Fitting a helical minibinder to FtsZ

How do you cover a patch of protein where greasy side chains lie right beside charged ones? A binder has to shield the first kind from water while leaving the second with either water or a polar partner. That is the problem at this site on FtsZ, a cell division protein from Enterobacterales.

Here is the target sequence: MYGTQEVIRACVKPGMLVRHEGKTYQASANKNGKLYLFNLTESKRITDIFVEVCLNSRGEPLIN

And here is the starting design, an 88-residue minibinder: SSSATARYLRAFVARRLAPAKRRYARVAAALPKSDALDLLENIISEFEDYVENILNDPNISDSQAIRKVTNTVARFLRLIARELGKLQ

The predicted pose of the binder on its target:
Amino acid sequence: MYGTQEVIRACVKPGMLVRHEGKTYQASANKNGKLYLFNLTESKRITDIFVEVCLNSRGEPLIN
Amino acid sequence: SSSATARYLRAFVARRLAPAKRRYARVAAALPKSDALDLLENIISEFEDYVENILNDPNISDSQAIRKVTNTVARFLRLIARELGKLQ
């Protein structure tokens, strides 16, 4: 884990890792004002205007 | 929130967003049309809607609305400046 960065939700691309409410999710889609997130146990949709994305070792949004 | 507070906060937001909108217009005029420019325009519009939702929420007091709007505008302006900087 190389930290996180706050970004505007609409800028999140599929595959990015998002920290939300103390948990880490992967973005599956971002459309119609909703960011779709999943992990091993749950999936959810969020409309928060700002979100935290995980960073890689170069300080860039981590895509997996 | 009260109508007086809502009018004040709408004017405040309009004033704080004006420089970012002017910068967006300059950047958009200097570049070919692109999905990135369309996204930024939509992001600004979504933020304005977000503010209106706060101002129209009957469960948010005047002091809560002032705090939420002023803090959220500052965060939005910082982040939009970063996105605009990526295009220049």

The target offers hydrophobic Val7, Ile8 and Phe50 on strands, Ile49 in a loop, and Ala10 and Cys11 in a helix, with charged Glu6 and Arg9 among them. The binder meets these with its second and third helices. Every structure here comes from a model, and every effect on binding is computed from those structures, not measured. We compare each mutant with the reference, meaning the best design so far.

According to the prediction, phenylalanine in place of Ile80 makes the binder far better at holding the target. This third-helix position only grazes the target's Ile8 with either side chain, so its own contacts don't explain the gain. Elsewhere, the binder's Leu39 comes to rest on the target's Ala10, so the larger ring may act by adjusting how the helices sit. Phe80 goes into the reference.

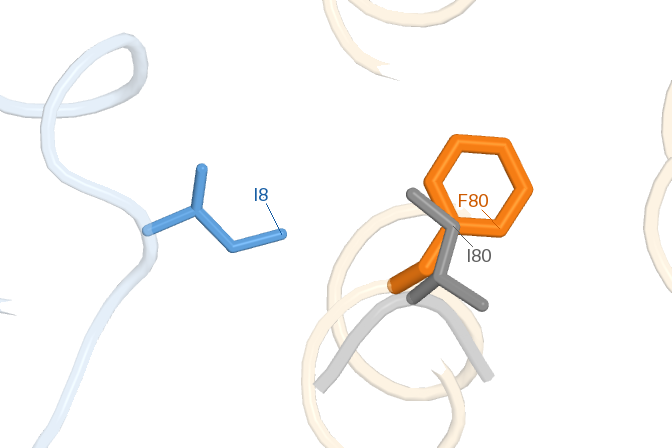
Phenylalanine in place of Ile80 near the target's Ile8, with the old side chain gray, the new one orange and the target's residues blue. These views use one predicted model apiece and draw its polar contacts as dashes; some don't hold up in repeat predictions, and the text doesn't count them.

Let's talk about aspartate in place of Thr72, also on the third helix. It is predicted to help binding. Threonine and aspartate both lie against the target's Phe50, and the new negative charge finds no partner on the target, so the contacts leave the reason open. We carry Asp72 forward.

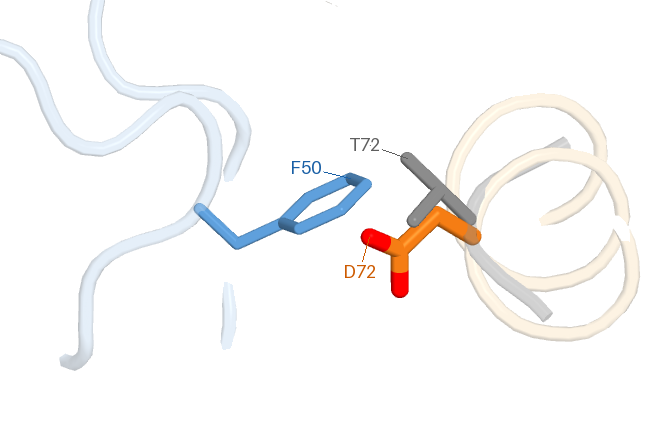
Aspartate in place of Thr72, beside the target's Phe50.

The computed effect of alanine in place of Ile43, together with lysine in place of Arg75, is favorable. On the second helix, isoleucine presses on the target's Ile8 and Ala10, which alanine hardly reaches. Lysine keeps arginine's salt bridge to the target's Glu6 and its contact with Phe50. The binder's Phe80 now settles on the target's Ile8, while its Leu39 comes away from Ala10 and Cys11. Perhaps removing bulk lets the helices reseat, though this mutant cannot divide the credit. Both substitutions join the reference.

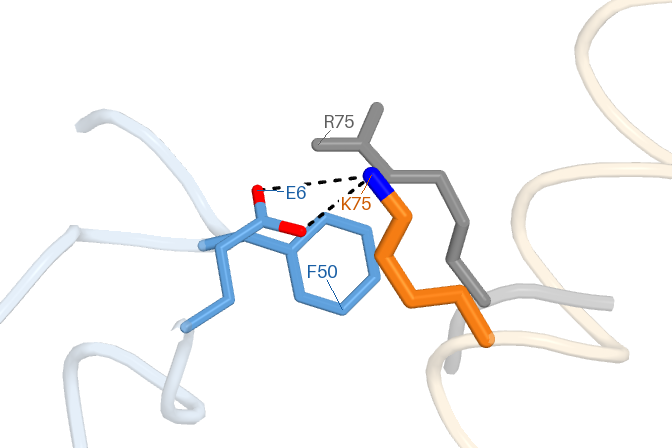
Lysine in place of Arg75, with the target's Glu6 and Phe50.

Tryptophan in place of Glu46, with tyrosine in place of Glu83, gives what is predicted to be a far poorer binder than the reference. Position 46 trades a salt bridge with the target's Arg9 for contact with Ala10 and Gly33, while position 83 stays against the target's Cys11. Two acids have become bulky aromatics, and either could be responsible. The reference stands.

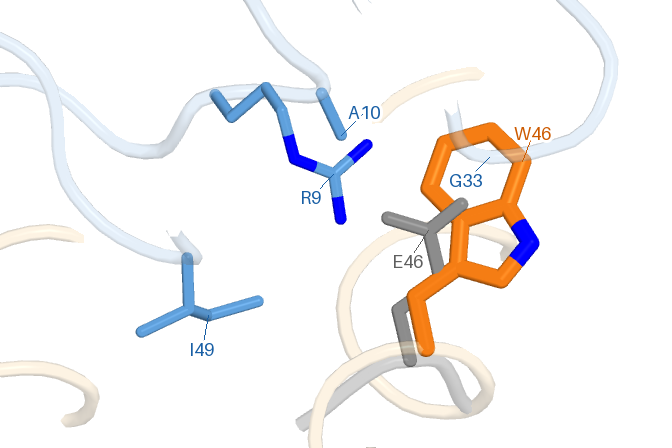
Tryptophan in place of Glu46, with the target's Arg9, Ala10, Gly33 and Ile49.

With asparagine in place of Phe80 and threonine in place of Arg82, the interface is expected to become weaker. Small, polar asparagine only brushes the target's Ile8, where the ring made hydrophobic contact. Threonine loses arginine's hydrogen bond to the backbone of the target's Glu6 and finds no lasting replacement. Either loss could matter, and we keep neither substitution.

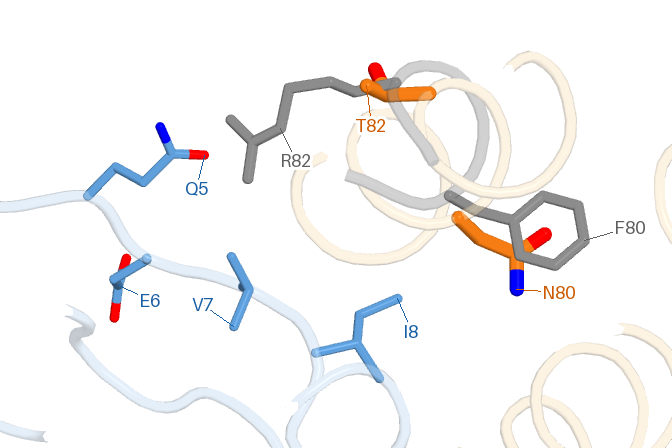
Threonine in place of Arg82 and asparagine in place of Phe80, with the target's Gln5, Glu6, Val7 and Ile8.

For predicted binding, tyrosine in place of Arg82 is detrimental. The hydrogen bond to the target's Glu6 backbone gives way to a glancing touch on Gln5, and the binder's Phe80 slips off the target's Ile8. A stiff ring may fit this strand less well than a flexible side chain. Arginine stays.

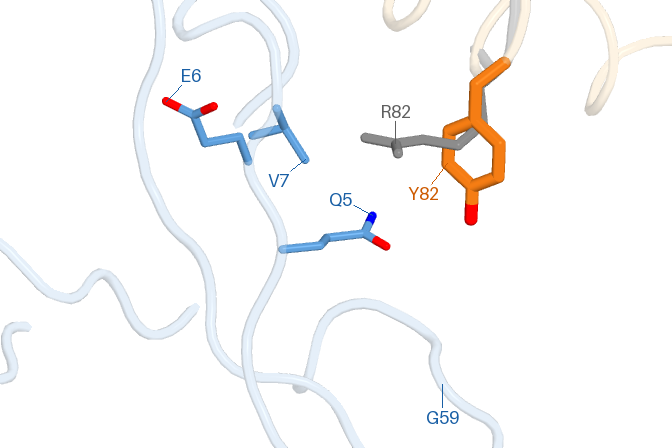
Tyrosine in place of Arg82, with the target's Gln5, Glu6, Val7 and Gly59.

According to the prediction, tryptophan in place of Leu39, plus lysine in place of Leu79, makes the binder worse at holding the target. Leu39 skims the target's Ala10, whereas tryptophan leans on its Lys13. At position 79, lysine keeps leucine's contacts with the target's Glu6, Val7, Ile8 and Phe50, and adds a salt bridge to Glu6. Putting a charge among hydrophobic groups may cost more than that bridge repays, but the tryptophan could also be responsible. Neither is retained.

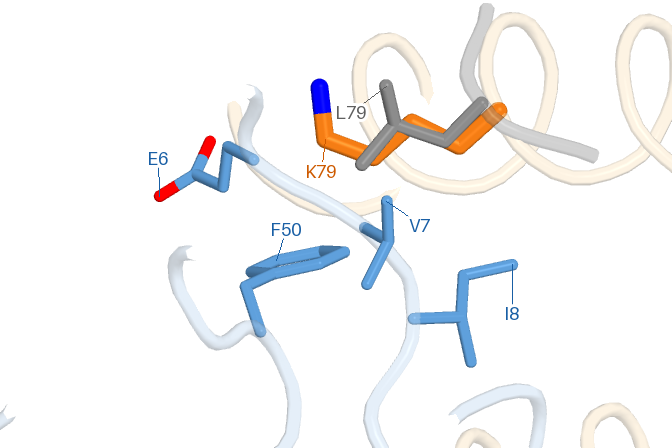
Lysine in place of Leu79, with the target's Glu6, Val7, Ile8 and Phe50.

Let's turn to phenylalanine in place of Leu79. It is predicted to hurt binding badly. Leucine nestles among the target's Glu6, Val7, Ile8 and Phe50, but the mutant cannot be placed reliably on the target, so we have no new contacts to read. The ring may simply be too large for the space. We keep leucine.

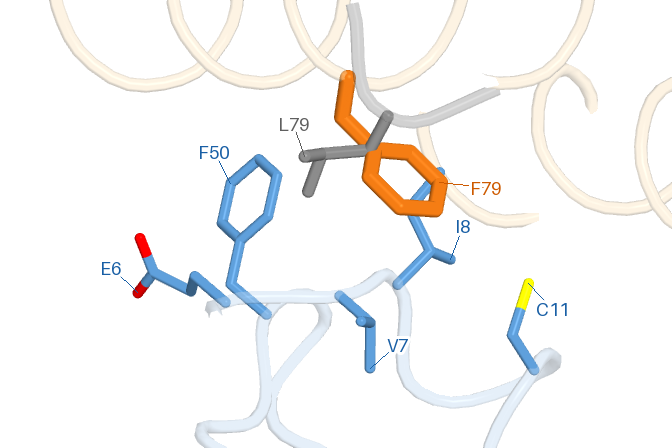
Phenylalanine in place of Leu79, with the target's Glu6, Val7, Ile8, Cys11 and Phe50.

The modelled effect of glutamine in place of Glu46, with glutamate in place of Arg82, is about neutral. Glutamine turns the salt bridge with the target's Arg9 into a hydrogen bond. Glu82 has no stable contact with the target, and the binder's Phe80 again leaves the target's Ile8. Losing that packing and arginine's backbone hydrogen bond is therefore not always costly, and the contacts don't tell us why. The reference is unchanged.

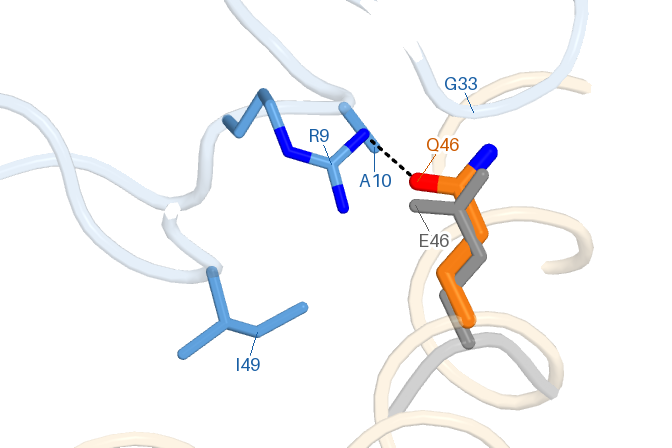
Glutamine in place of Glu46, with the target's Arg9, Ala10, Gly33 and Ile49.

Tyrosine in place of Phe47, with isoleucine in place of Leu79, is expected to give a poorer binder than the reference. Tyrosine sits more fully on the target's Ile49 than phenylalanine does, and isoleucine touches the same target residues as leucine, but the binder's Phe80 loses its hold on the target's Ile8. Isoleucine branches closer to the backbone and may fit less well, though we can't separate its effect from tyrosine's. Both are set aside.

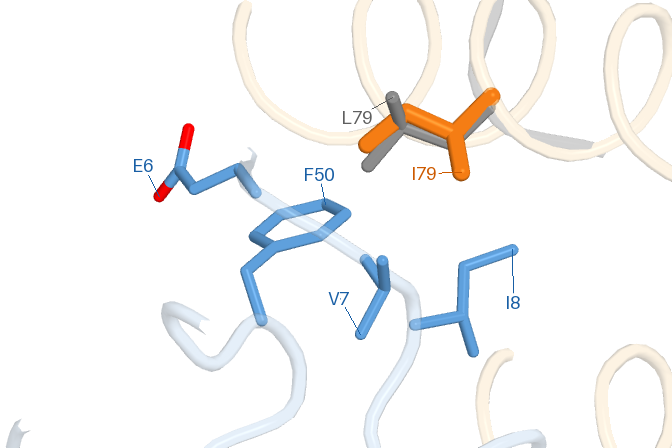
Isoleucine in place of Leu79, with the target's Glu6, Val7, Ile8 and Phe50.

With serine in place of Leu39, the interface is predicted to become stronger. Leucine, on the second helix, scarcely meets the target's Ala10, while serine forms a hydrogen bond to that residue's backbone. The gain could come from this bond or from shedding a large, underused side chain. Ser39 enters the reference.

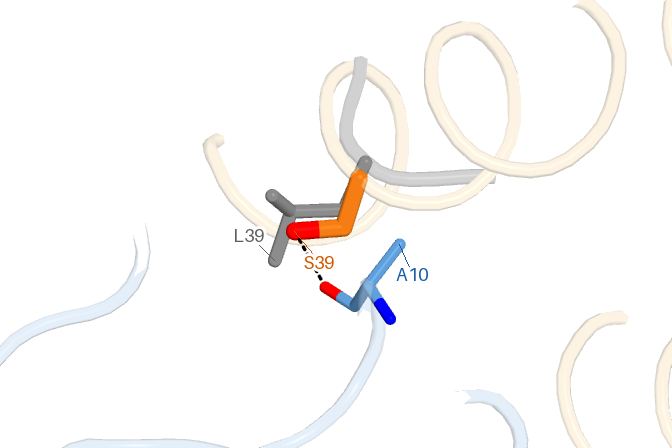
Serine in place of Leu39, beside the target's Ala10.

For computed binding, phenylalanine in place of Glu46 is roughly neutral. The salt bridge to the target's Arg9 goes, and the ring lies on Ala10 and Gly33, perhaps an even trade. Tryptophan made the same exchange, so that pair's large loss may reflect its greater bulk or the accompanying Tyr83. Glu46 remains.

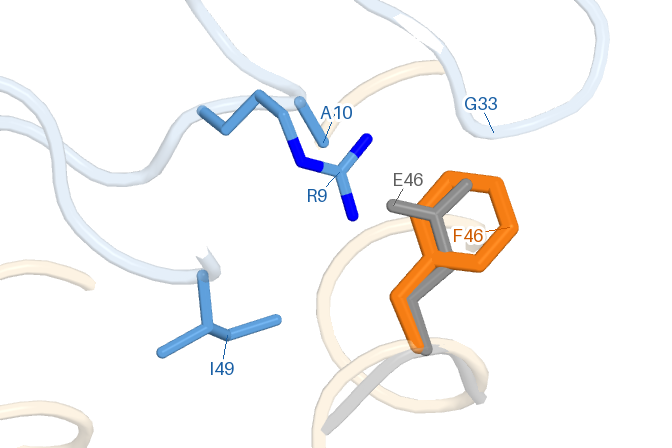
Phenylalanine in place of Glu46, with the target's Arg9, Ala10, Gly33 and Ile49.

According to the prediction, valine in place of Ala43 makes the binder far worse at holding the target. Alanine lightly touches the target's Ile8 and Ala10. Valine bears on Ile8, and the binder's Ser39 loses its hydrogen bond to the target. A branched side chain here may prop the second helix away, which would also fit the earlier gain when isoleucine was removed. We keep alanine.

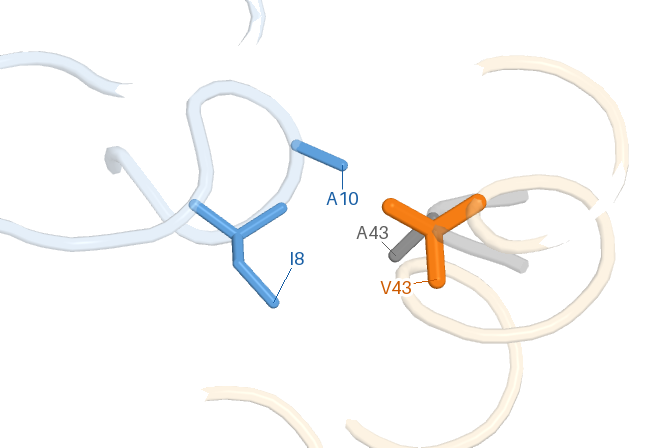
Valine in place of Ala43, with the target's Ile8 and Ala10.

Let's consider tyrosine in place of Ser39, with asparagine in place of Arg82. The pair is predicted to hurt binding severely. Hydrogen bonds to the target's backbone disappear at both Ala10 and Glu6. Tyrosine merely grazes the target's Ala10 and Asn30, and asparagine makes no persistent contact, giving up arginine's packing on Gln5 too. We can't apportion the loss, and the reference stands.

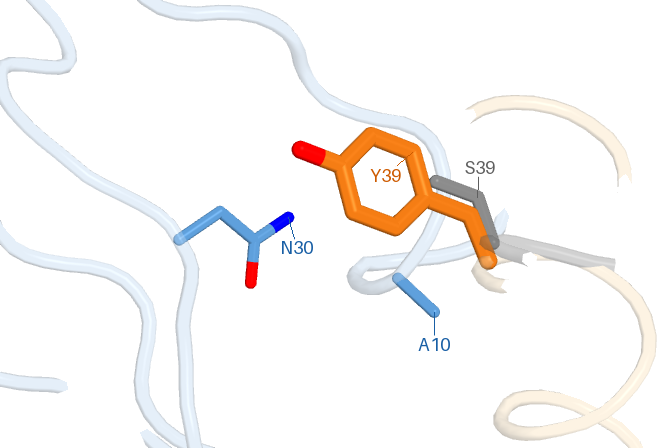
Tyrosine in place of Ser39, with the target's Ala10 and Asn30.

The predicted effect of asparagine in place of Glu46 is about neutral. The salt bridge gives way to faint contacts with the target's Arg9, Ala10 and Ile49. Since so little replaces it, the bridge probably contributes little, as is common where water competes for the charges. We stay with glutamate.

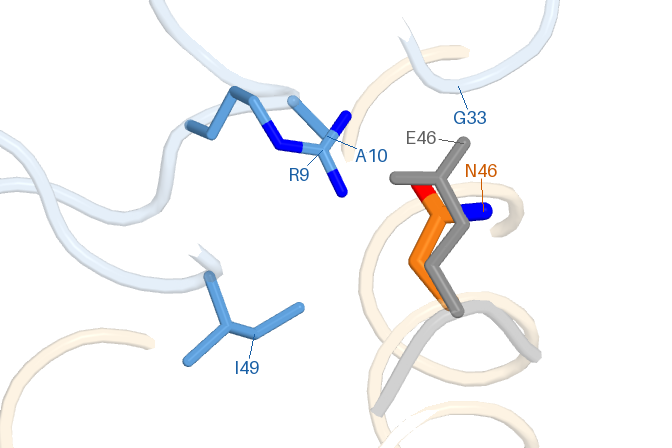
Asparagine in place of Glu46, with the target's Arg9, Ala10, Gly33 and Ile49.

Arginine in place of Lys75 gives a binder expected to be on par with the reference. Both residues form a salt bridge with the target's Glu6 and rest on its Phe50. This reverses half of an earlier pair, and suggests that Ala43 supplied that pair's gain. Lysine stays.

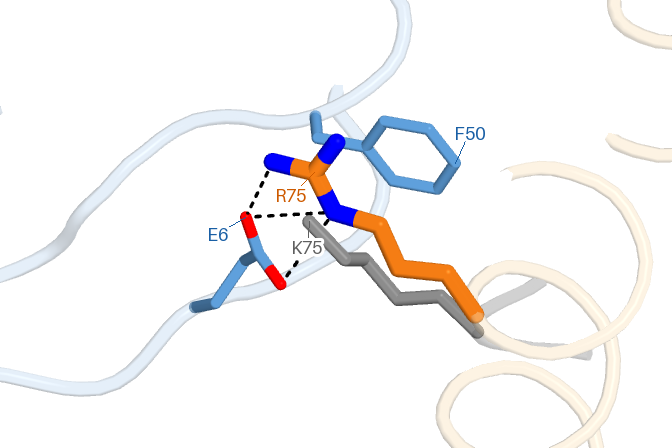
Arginine in place of Lys75, with the target's Glu6 and Phe50.

With alanine in place of Ser39, the modelled interface becomes neither stronger nor weaker. Alanine has no hydroxyl to bond with the target's backbone, and only brushes Ala10 and Cys11. Serine's advantage over leucine therefore seems to lie more in small size than in hydrogen bonding. The reference keeps serine.

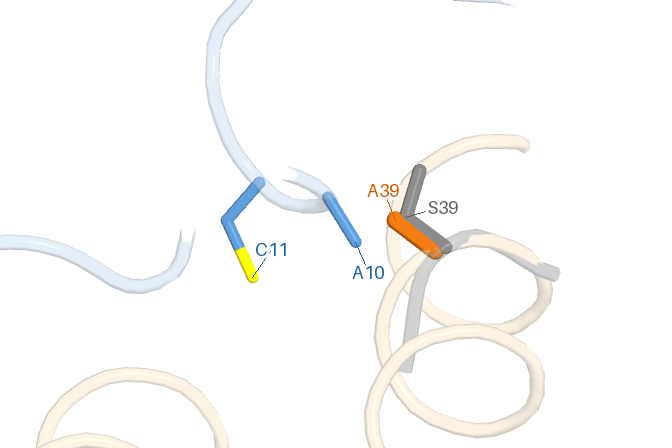
Alanine in place of Ser39, with the target's Ala10 and Cys11.

For predicted binding, aspartate in place of Glu46 is essentially neutral. The shorter acid still forms the salt bridge with the target's Arg9, and the result fits a position that tolerates varied chemistry. The reference does not change.

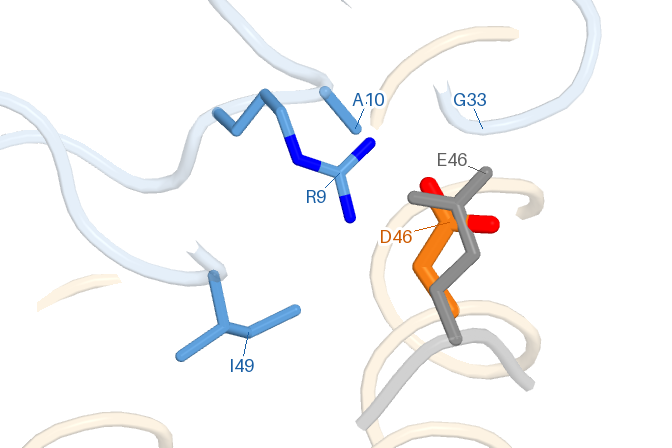
Aspartate in place of Glu46, with the target's Arg9, Ala10, Gly33 and Ile49.

According to the prediction, tryptophan in place of Lys75 makes the binder no better or worse at holding the target. Tryptophan still lies on the target's Phe50 and offers Glu6 a hydrogen bond instead of a salt bridge. A donor on a substantial nonpolar body seems sufficient, charged or not. We retain lysine.

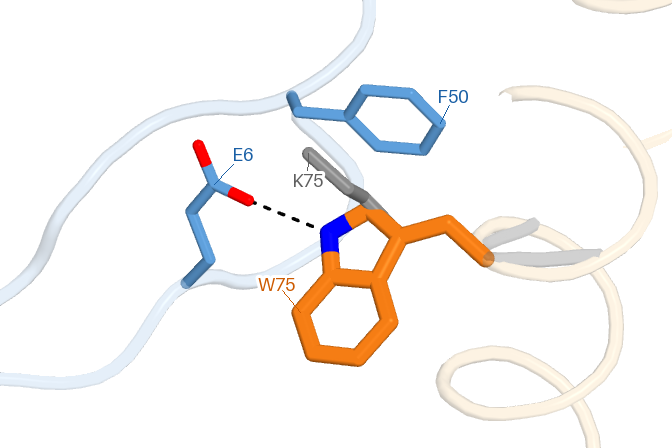
Tryptophan in place of Lys75, with the target's Glu6 and Phe50.

The best design overall carries Ser39, Ala43, Asp72, Lys75 and Phe80. It is predicted to bind far better than the start, and its interface is modelled with confidence.

Here is its sequence: SSSATARYLRAFVARRLAPAKRRYARVAAALPKSDALDSLENAISEFEDYVENILNDPNISDSQAIRKVTNDVAKFLRLFARELGKLQ

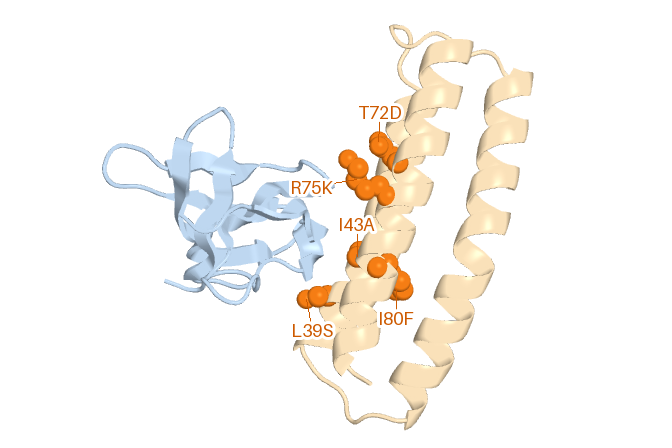
The whole final complex, with the target pale blue, the binder pale orange and the side chains that differ from the start as orange spheres.

So what does this target want? The predictions favor a hydrophobic center on the binder's third helix, with leucine at 79 fitted against the target's Val7, Ile8 and Phe50, and phenylalanine at 80 beside Ile8. The binder's Phe76 joins that center and its Tyr50 covers the target's Ile49, though neither is varied here. On the second helix, they favor small residues facing the target's Ile8 and Ala10: alanine at 43, and serine or alanine at 39.

Around that center, the predictions prefer aspartate to threonine at 72, and accept lysine, arginine or tryptophan at 75, each spanning the target's Glu6 and Phe50. Arginine is the best-supported choice at 82, although glutamate is tolerated alongside Gln46. Position 46 itself accepts acids, amides and phenylalanine.

What they disfavor most clearly is valine at 43 and phenylalanine at 79, followed by tyrosine at 82. Large aromatics at 39, lysine or isoleucine at 79, asparagine at 80, and Trp46 with Tyr83 also deserve caution, though each appears only in a double mutant. In these models, a side chain's fit to the available space seems to matter more than an added contact.